Changes to an antibody Fv against cold shock domain-containing protein E1

The Fv covered a surface of cold shock domain-containing protein E1 made of aromatic-bearing strands, a short helix and polar loops. All structures and outcomes here were predicted by computation, and none was checked by experiment.

Target: GSSGSSGLRRATVECVKDQFGFINYEVGDSKKLFFHVKEVQDGIELQAGDEVEFSVILNQRTGKCSACNVWRVSGPSSG

Starting Fv: VH: EVQLQQSGAELVRPGALVKLSCKASGFTFTNKFVHWVKQRPEQGLEWIGWIRPSSGFTIYDPRFRGKASITADTSSNTAYLQLSSLTSEDAAVYYCATEEWSLEYNTFYWGQGTTLTVSA VL: DIQMTQSPSSLFASLGGKVTITCKASQDVYDFVAWFQHKPGKGPRLLIHYGSRLQPGIPSRFSGSGSGRDYSFSISNLEPEDIATYYCLQDLYINTFGGGTKLEIK

Computed backbone of the complex, before any changes:
């Protein structure tokens, strides 16, 4: 169905700067996937190494992909 | 109808603290972002920060860290801007705005502004 | 810190004419540029989102374009109601308004 399984991807956060970041997920020729922090559904502050679940959307004007509906599923030091 | 109602004009003394409010009616803050913007007559617009009311997460312009504190109360549909250690440079009109953000579509609703005067 | 250098700071134009305002970011802002109209006594009005997306209810004579660091905003077929100050905003590296462009019609 539409919940969780439709187009959802998982990968780790590479970095977060100011109010955007990159996920270690390759799309086309891009080695990393952009996201805006407003896409983080819990509003939490993500950090490098966090595992996230997300969808990929196409920016119609530029042809570039970015992440949307981002959720943290685990952190880098999960114990 | 969607509206943002900001608190009334404030006259305060230097060094004081003030808390401005911004109440939404006709919608809830769920999945919204609330922004605060400062406007001085000859200075243009300055963005202060935003809050995601559902989580309390905030982002501030570095120039306003230590000056501004943004909070929200989802039960009352009200966001707040607290300004501390007021000086004449803080005298301005302060706007709140709500944003329903997406990458492809955006909606902004603005309050009417609150005038803050700082008297020596 | 990212800068948004908006040009010109003021602009005179004729009714029915066309004006173009530019904003240059100090680094790539990945199309995260919005354009606002601000008239005295009112809150700003969002015209363009995400570089080029015209907001509902905004006349098609307003347009935005650009990419990377270089963004443009145009108003064609100028009308008296267009007298205002216009601002770009980048909303990727925190949020930064450009310095504004005061449009006057002579």
């Amino acid at each position: 169905g539409s919940s969780g399984s439709s187009g959802l991807r998982r990968a780790t956060v590479e970095c977060v700067k100011d109010q955007f970041g990159f996920i270690n997920y390759e799309v086309g020729d891009s080695k990393k996937l952009f996201f805006h922090v407003k896409e983080v559904q819990d509003g939490i502050e993500l950090q490098a190494g966090d595992e996230v679940e997300f969808s990929v959307i196409l920016n119609q004007r530029t042809g570039k992909c970015s992440a949307c509906n981002v959720w943290r599923v685990s952190g880098p030091s999960s114990g | 109808e969607v509206q943002l109602q900001q608190s009334g004009a404030e006259l305060v003394r230097p060094g004081a603290l003030v808390k401005l409010s911004c109440k939404a009616s006709g919608f809830t803050f769920t999945n919204k972002f609330v922004h605060w913007v400062k406007q001085r007559p000859e200075q243009g617009l300055e963005w202060i920060g935003w809050i995601r009311p559902s989580s309390g997460f905030t982002i501030y312009d570095p120039r306003f860290r230590g000056k501004a504190s943004i909070t929200a109360d989802t039960s009352s549909n009200t966001a707040y801007l607290q300004l501390s250690s007021l000086t004449s440079e803080d005298a301005a009109v302060y706007y709140c705005a709500t944003e329903e953000w997406s990458l492809e579509y955006n909606t902004f609703y603005w309050g009417q502004g609150t005038t803050l005067t700082v008297s020596a | 810190d990212i800068q948004m250098t908006q040009s010109p700071s003021s602009l005179f134009a004729s009714l029915g004419g066309k004006v173009t305002i530019t904003c240059k970011a100090s680094q790539d802002v990945y199309d995260f540029v919005a354009w606002f109209q601000h008239k005295p006594g009112k809150g700003p009005r969002l015209l363009i989102h995400y570089g080029s997306r015209l907001q509902p209810g905004i006349p098609s004579r307003f347009s935005g374009s650009g990419s990377g660091r270089d963004y443009s905003f145009s108003i064609s077929n100028l009308e008296p109601e267009d007298i205002a100050t216009y601002y770009c905003l980048q909303d990727l590296y925190i949020n930064t308004f450009g310095g504004g462009t005061k449009l006057e019609i002579k």

Numbering is sequential along each chain. Binder residues are labelled heavy-chain or light-chain, and unlabelled residues are the target's. Each trial altered the current lead, and its changes were discarded unless the variant became the lead.

Trial 1. Carrying light-chain Y50F/L92D, the Fv was predicted to bind far more weakly than the starting design. No reliable complex emerged. Light-chain Tyr50 had hydrogen-bonded to Asn59, and light-chain Leu92 had rested against Phe20 and Phe34. Removing the hydroxyl or placing a carboxylate beside those rings could each have been costly.

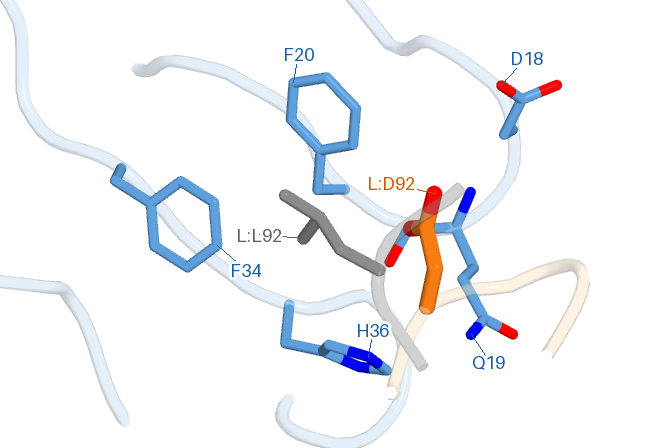
Light-chain L92D, overlaid on the earlier pose near target Phe20 and Phe34, with the old side chain gray, the new orange and target residues blue. Throughout, dashed lines are the polar contacts of just the one model drawn; some don't hold up in repeat predictions, and the text doesn't count them.

Trial 2. With heavy-chain W50M/E104T, modelled affinity fell. Heavy-chain Trp50 had hydrogen-bonded to Gln19 and lain against Val37 and Lys38, whereas methionine, lacking the broad ring and its NH, merely contacted Gln19. That seemed the likelier cause, since heavy-chain position 104 only went from no lasting contact to grazing Ile57.

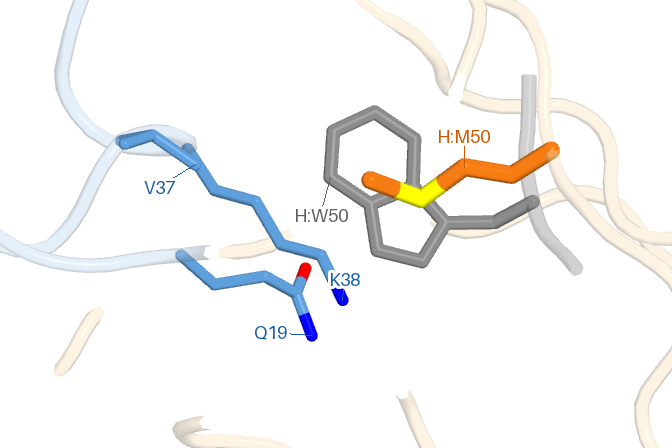
Heavy-chain W50M near target Gln19, Val37 and Lys38.

Trial 3. In the modelling, heavy-chain R52N/I59L with light-chain Y93H appeared to compromise binding severely. The complex could not be placed reliably. Heavy-chain Arg52 had hydrogen-bonded to the backbone of Val40 and Gln41, plausibly beyond asparagine's reach. Light-chain Tyr93 had met Phe20 and heavy-chain Ile59 had skimmed Asp18 and Gln19, so the blame could not be assigned.

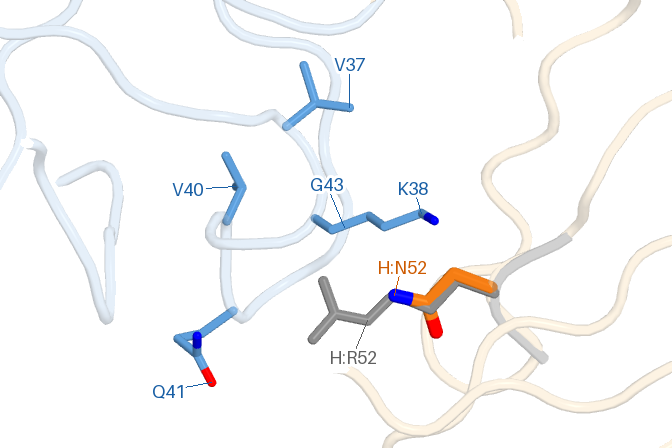
Heavy-chain R52N, overlaid on the earlier pose near target Val40, Gln41 and Gly43.

Trial 4. Relative to the current lead, heavy-chain L103Y with light-chain L92A was predicted to bind better, and became the lead. In CDR-H3, leucine had only brushed Glu39, Ile57 and Ser66. Tyrosine settled against these, Phe34 and His36, and hydrogen-bonded to the backbone of His36 and Ala67, suggesting a site suited to a polar-tipped ring. Light-chain Ala92 gave up Phe34, kept Phe20 and formed a backbone-to-backbone hydrogen bond with Gln19. Either change may have helped.

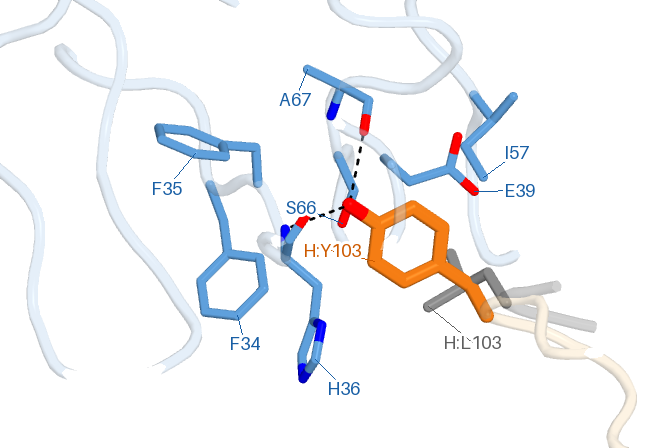
Heavy-chain L103Y among target Phe34, His36, Glu39, Ile57, Ser66 and Ala67.

Trial 5. Carrying heavy-chain Y103L and light-chain Y93R, the Fv was expected to be a weaker binder than the current lead. The restored leucine reached only Glu39 and Ile57, without tyrosine's hydrogen bonds. Light-chain Arg93 kept Phe20 and a backbone bond to Gln19 but lost Asp18. This supported the value of heavy-chain Tyr103 without isolating it.

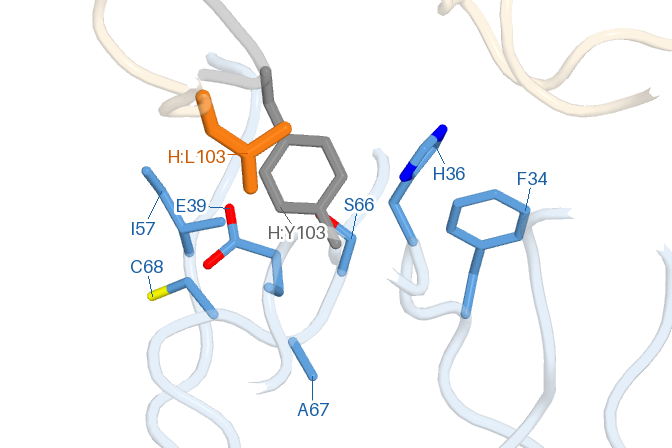
Heavy-chain Y103L near target His36, Glu39, Ile57 and Ala67.

Trial 6. With heavy-chain T107S and light-chain Q55A, computed affinity rose, and both were carried forward. Neither position engaged the target before or after. Elsewhere, heavy-chain Tyr103 and Glu104 gained hydrogen bonds to Arg61 and Gln60, respectively, while light-chain Ser52 lost its bond to Arg61. The smaller side chains may have let the loops shift, but direct contacts offered no explanation.

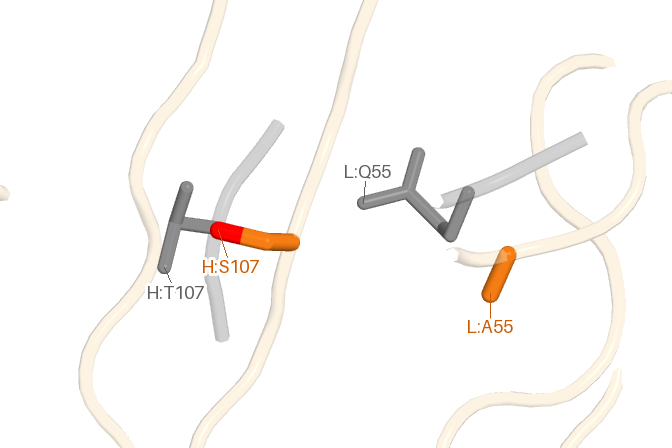
Heavy-chain T107S and light-chain Q55A, with no target residue close enough to draw.

Trial 7. Heavy-chain F29I with light-chain R53I appeared neutral for predicted binding. Heavy-chain position 29 stayed off the interface. Light-chain Arg53 had lain against Arg61, and isoleucine gave up that contact. A pairing of two positive side chains was perhaps worth little.

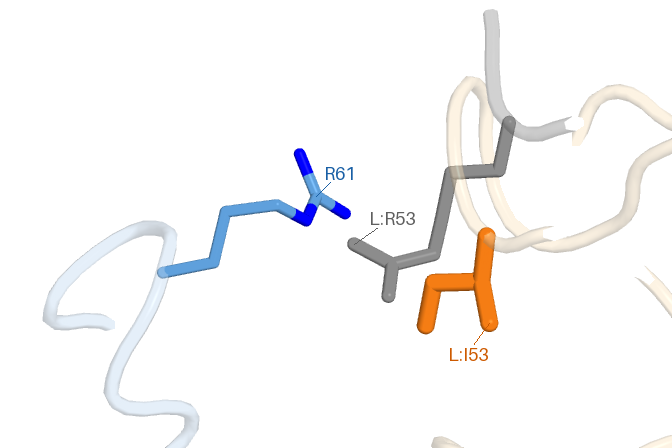
Light-chain R53I near target Arg61.

Trial 8. Compared with the current lead, heavy-chain F29I/S54I/Y105S was predicted to bind about the same. None of the original side chains had held the target, and among the replacements only heavy-chain Ile54 grazed it, at Asp42. These peripheral positions seemed tolerant.

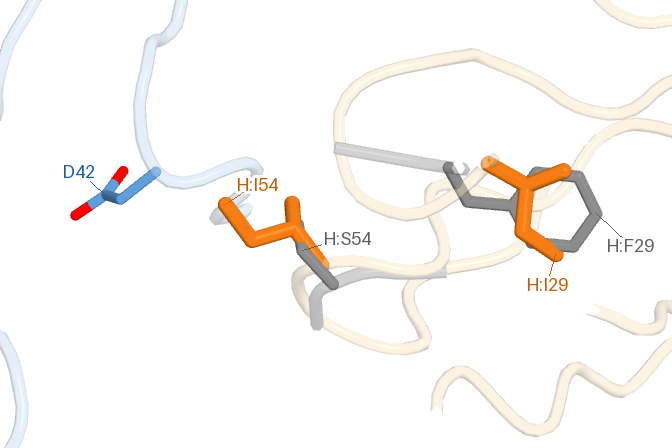
Heavy-chain S54I and F29I near target Asp42, with the old binder overlaid on the new pose.

Trial 9. Carrying heavy-chain F33D and light-chain Y50W, the Fv was modelled as a much weaker binder. Heavy-chain Phe33 had lain against Lys38, which aspartate scarcely reached despite its opposite charge. The bulkier light-chain Trp50 met Asn59 instead of Arg61. Losing the ring beside the lysine's hydrocarbon stem was one plausible cause.

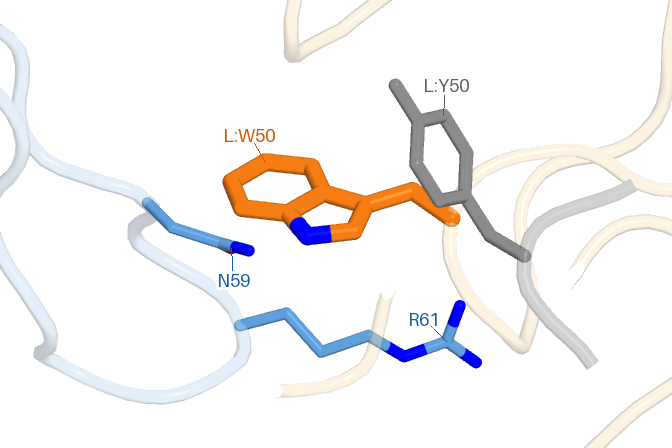
Light-chain Y50W near target Asn59 and Arg61.

Trial 10. With heavy-chain I59F and light-chain Y50F/N95R, predicted affinity fell sharply. Light-chain Asn95 had hydrogen-bonded to Gln19, whereas arginine lost that bond and brought a positive charge near Lys38, probably repelling it. Heavy-chain Phe59 and light-chain Phe50 also only skimmed Gln19 and Arg61, respectively, where their predecessors had sat firmly.

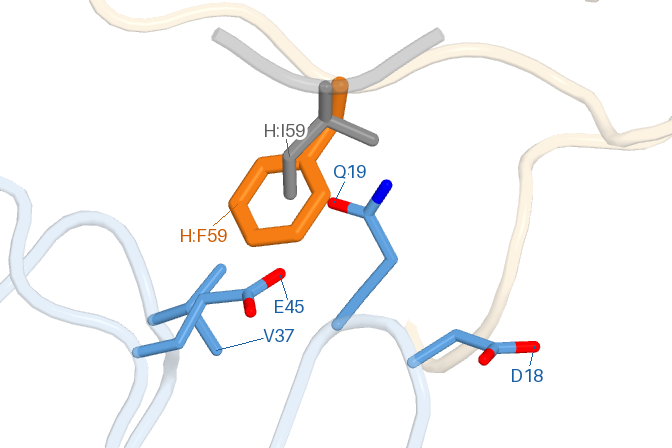
Heavy-chain I59F near target Asp18, Gln19, Val37 and Glu45.

Trial 11. According to the model, heavy-chain F33L/Y103Q greatly compromised binding. Heavy-chain Leu33 preserved the contact with Lys38. Heavy-chain Gln103, however, just brushed Ile57, abandoning tyrosine's broad footprint and its bonds to His36, Ala67 and Arg61. Polarity without the ring seemed insufficient, although the leucine may have contributed.

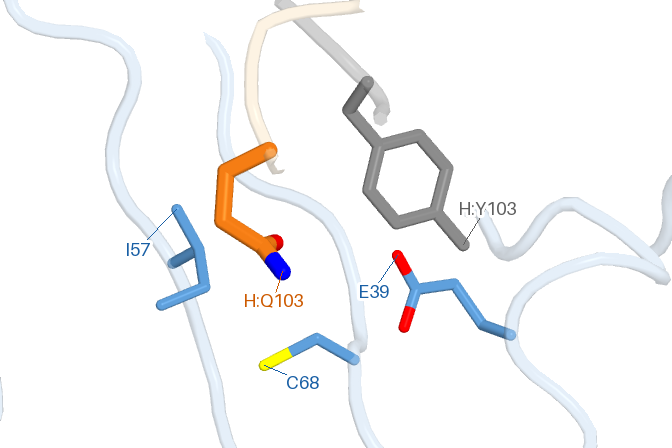
Heavy-chain Y103Q near target Glu39, Ile57 and Cys68, with the old binder overlaid on the new pose.

Trial 12. Against the current lead, heavy-chain S54I/N106S with light-chain R53I was predicted to bind better, and all three were kept. Heavy-chain Ile54 lightly touched Gln41, Asp42 and Gly43, heavy-chain position 106 stayed out of contact, and light-chain Ile53 again left Arg61. Nearby, heavy-chain Arg52 gained a bond to the Gln41 backbone. Both isoleucines had appeared in neutral trials, so the serine or the combination may have mattered, but the contacts did not settle it.

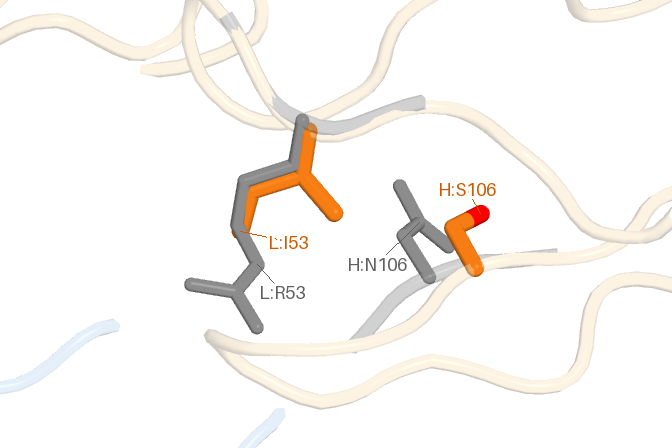
Light-chain R53I and heavy-chain N106S, with the old binder overlaid on the new pose and no target residue close enough to draw.

Trial 13. Carrying heavy-chain S55K and light-chain S52D, the Fv was expected to bind much like the current lead. Heavy-chain Lys55 stayed against Gly43 but lost serine's hydrogen bond to its backbone. Light-chain Asp52 replaced a hydrogen bond to Arg61 with a salt bridge. The effects may have cancelled, or both been small.

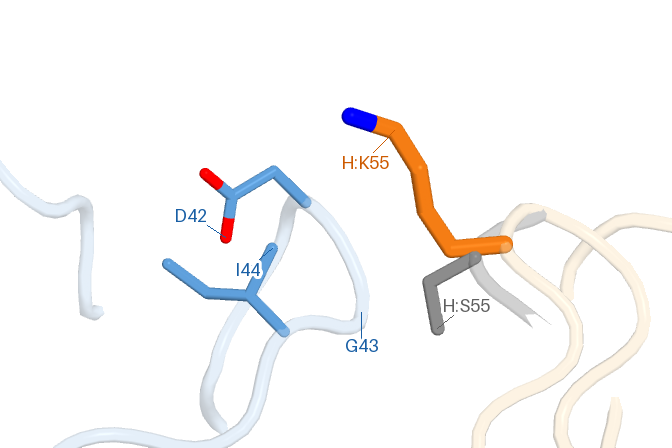
Heavy-chain S55K near target Asp42, Gly43 and Ile44.

Trial 14. With light-chain D31N/D91Y, modelled affinity dropped. Light-chain Tyr91 retained the backbone hydrogen bonds to Gln19 and His36 but could not reproduce aspartate's salt bridge with Lys38, the likelier loss. Light-chain Asn31 gave up only faint contacts with Arg61 and Thr62.

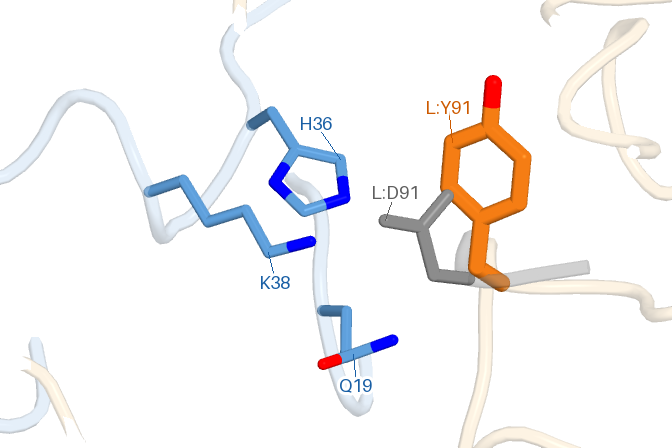
Light-chain D91Y near target Gln19, His36 and Lys38.

Trial 15. In the predictions, heavy-chain W101S with light-chain Y93L appeared to damage binding badly. Heavy-chain Trp101 had spanned His36, Lys38 and Glu39, while serine hardly reached Lys38. Heavy-chain Tyr103 also lost His36, suggesting that the tryptophan supported its neighbour. Light-chain Leu93 kept Phe20 and the bond to Gln19 but lost Asp18.

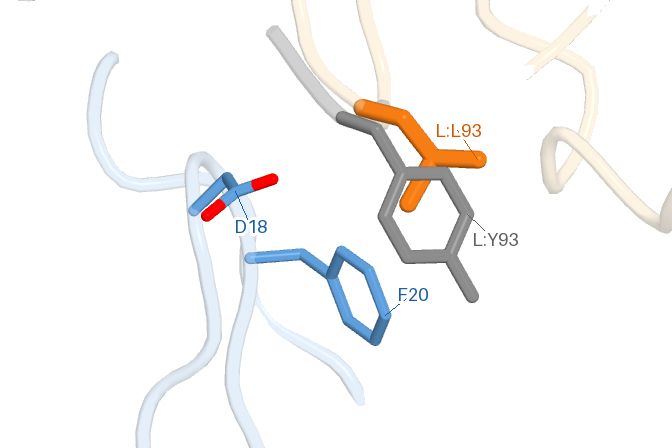
Light-chain Y93L near target Asp18 and Phe20.

Trial 16. Relative to the current lead, light-chain A92G/I94R was predicted to bind worse. Light-chain Gly92 kept the backbone bond with Gln19 but, lacking alanine's methyl group, lost Phe20. Light-chain Arg94 retained isoleucine's contacts with Asp18 and added a salt bridge to it. That charge pair apparently did not make up for a lost nonpolar contact or a more flexible CDR-L3.

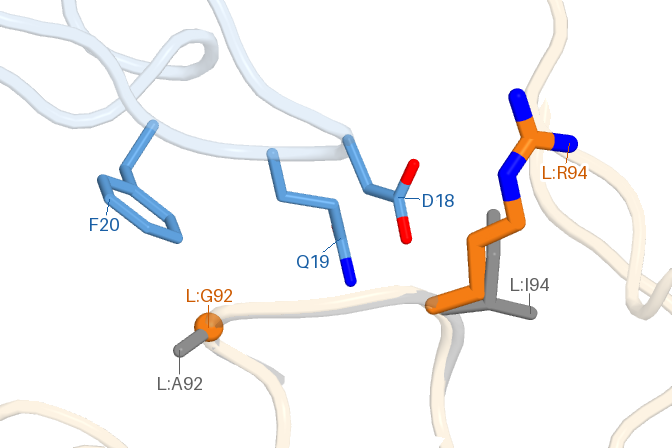
Light-chain A92G and I94R near target Asp18, Gln19 and Phe20.

The best design came from trial 12 and carried heavy-chain S54I/L103Y/N106S/T107S and light-chain R53I/Q55A/L92A. It was predicted to bind far better than the start, with a confidently modelled interface.

Final Fv: VH: EVQLQQSGAELVRPGALVKLSCKASGFTFTNKFVHWVKQRPEQGLEWIGWIRPISGFTIYDPRFRGKASITADTSSNTAYLQLSSLTSEDAAVYYCATEEWSYEYSSFYWGQGTTLTVSA VL: DIQMTQSPSSLFASLGGKVTITCKASQDVYDFVAWFQHKPGKGPRLLIHYGSILAPGIPSRFSGSGSGRDYSFSISNLEPEDIATYYCLQDAYINTFGGGTKLEIK

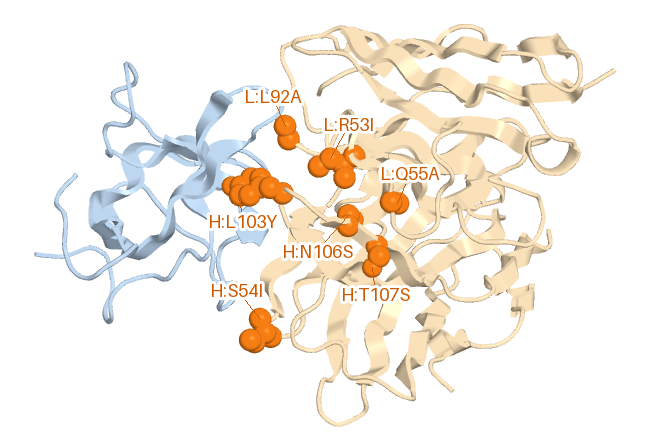
The final complex, with the target pale blue, the binder pale orange and side chains that differ from the start as orange spheres.

Because changes always came in groups, the preferences at single positions remained inferences. The predictions favored aromatic rings around His36, Lys38 and Glu39, supplied by heavy-chain Phe33, Trp50, Trp101 and Tyr103, the last also hydrogen-bonding to the target backbone. They favored acids long or close enough to pair with Lys38, as at heavy-chain Glu99 and light-chain Asp91. Gln19 was best served by hydrogen bonds from heavy-chain Trp50, light-chain Asn95 and the CDR-L3 backbone. Beside Phe20, the predictions favored a small nonpolar residue at light-chain 92 and tyrosine at light-chain 93. At the edges, they favored heavy-chain Arg52 reaching the Val40 and Gln41 backbone, and light-chain Tyr50 near Arg61.

The things to avoid were shrinking the central rings, adding positive charge near Lys38, placing aspartate or glycine at light-chain 92, and trading light-chain Tyr50 for another aromatic. A new salt bridge at the rim did not by itself signal better predicted binding.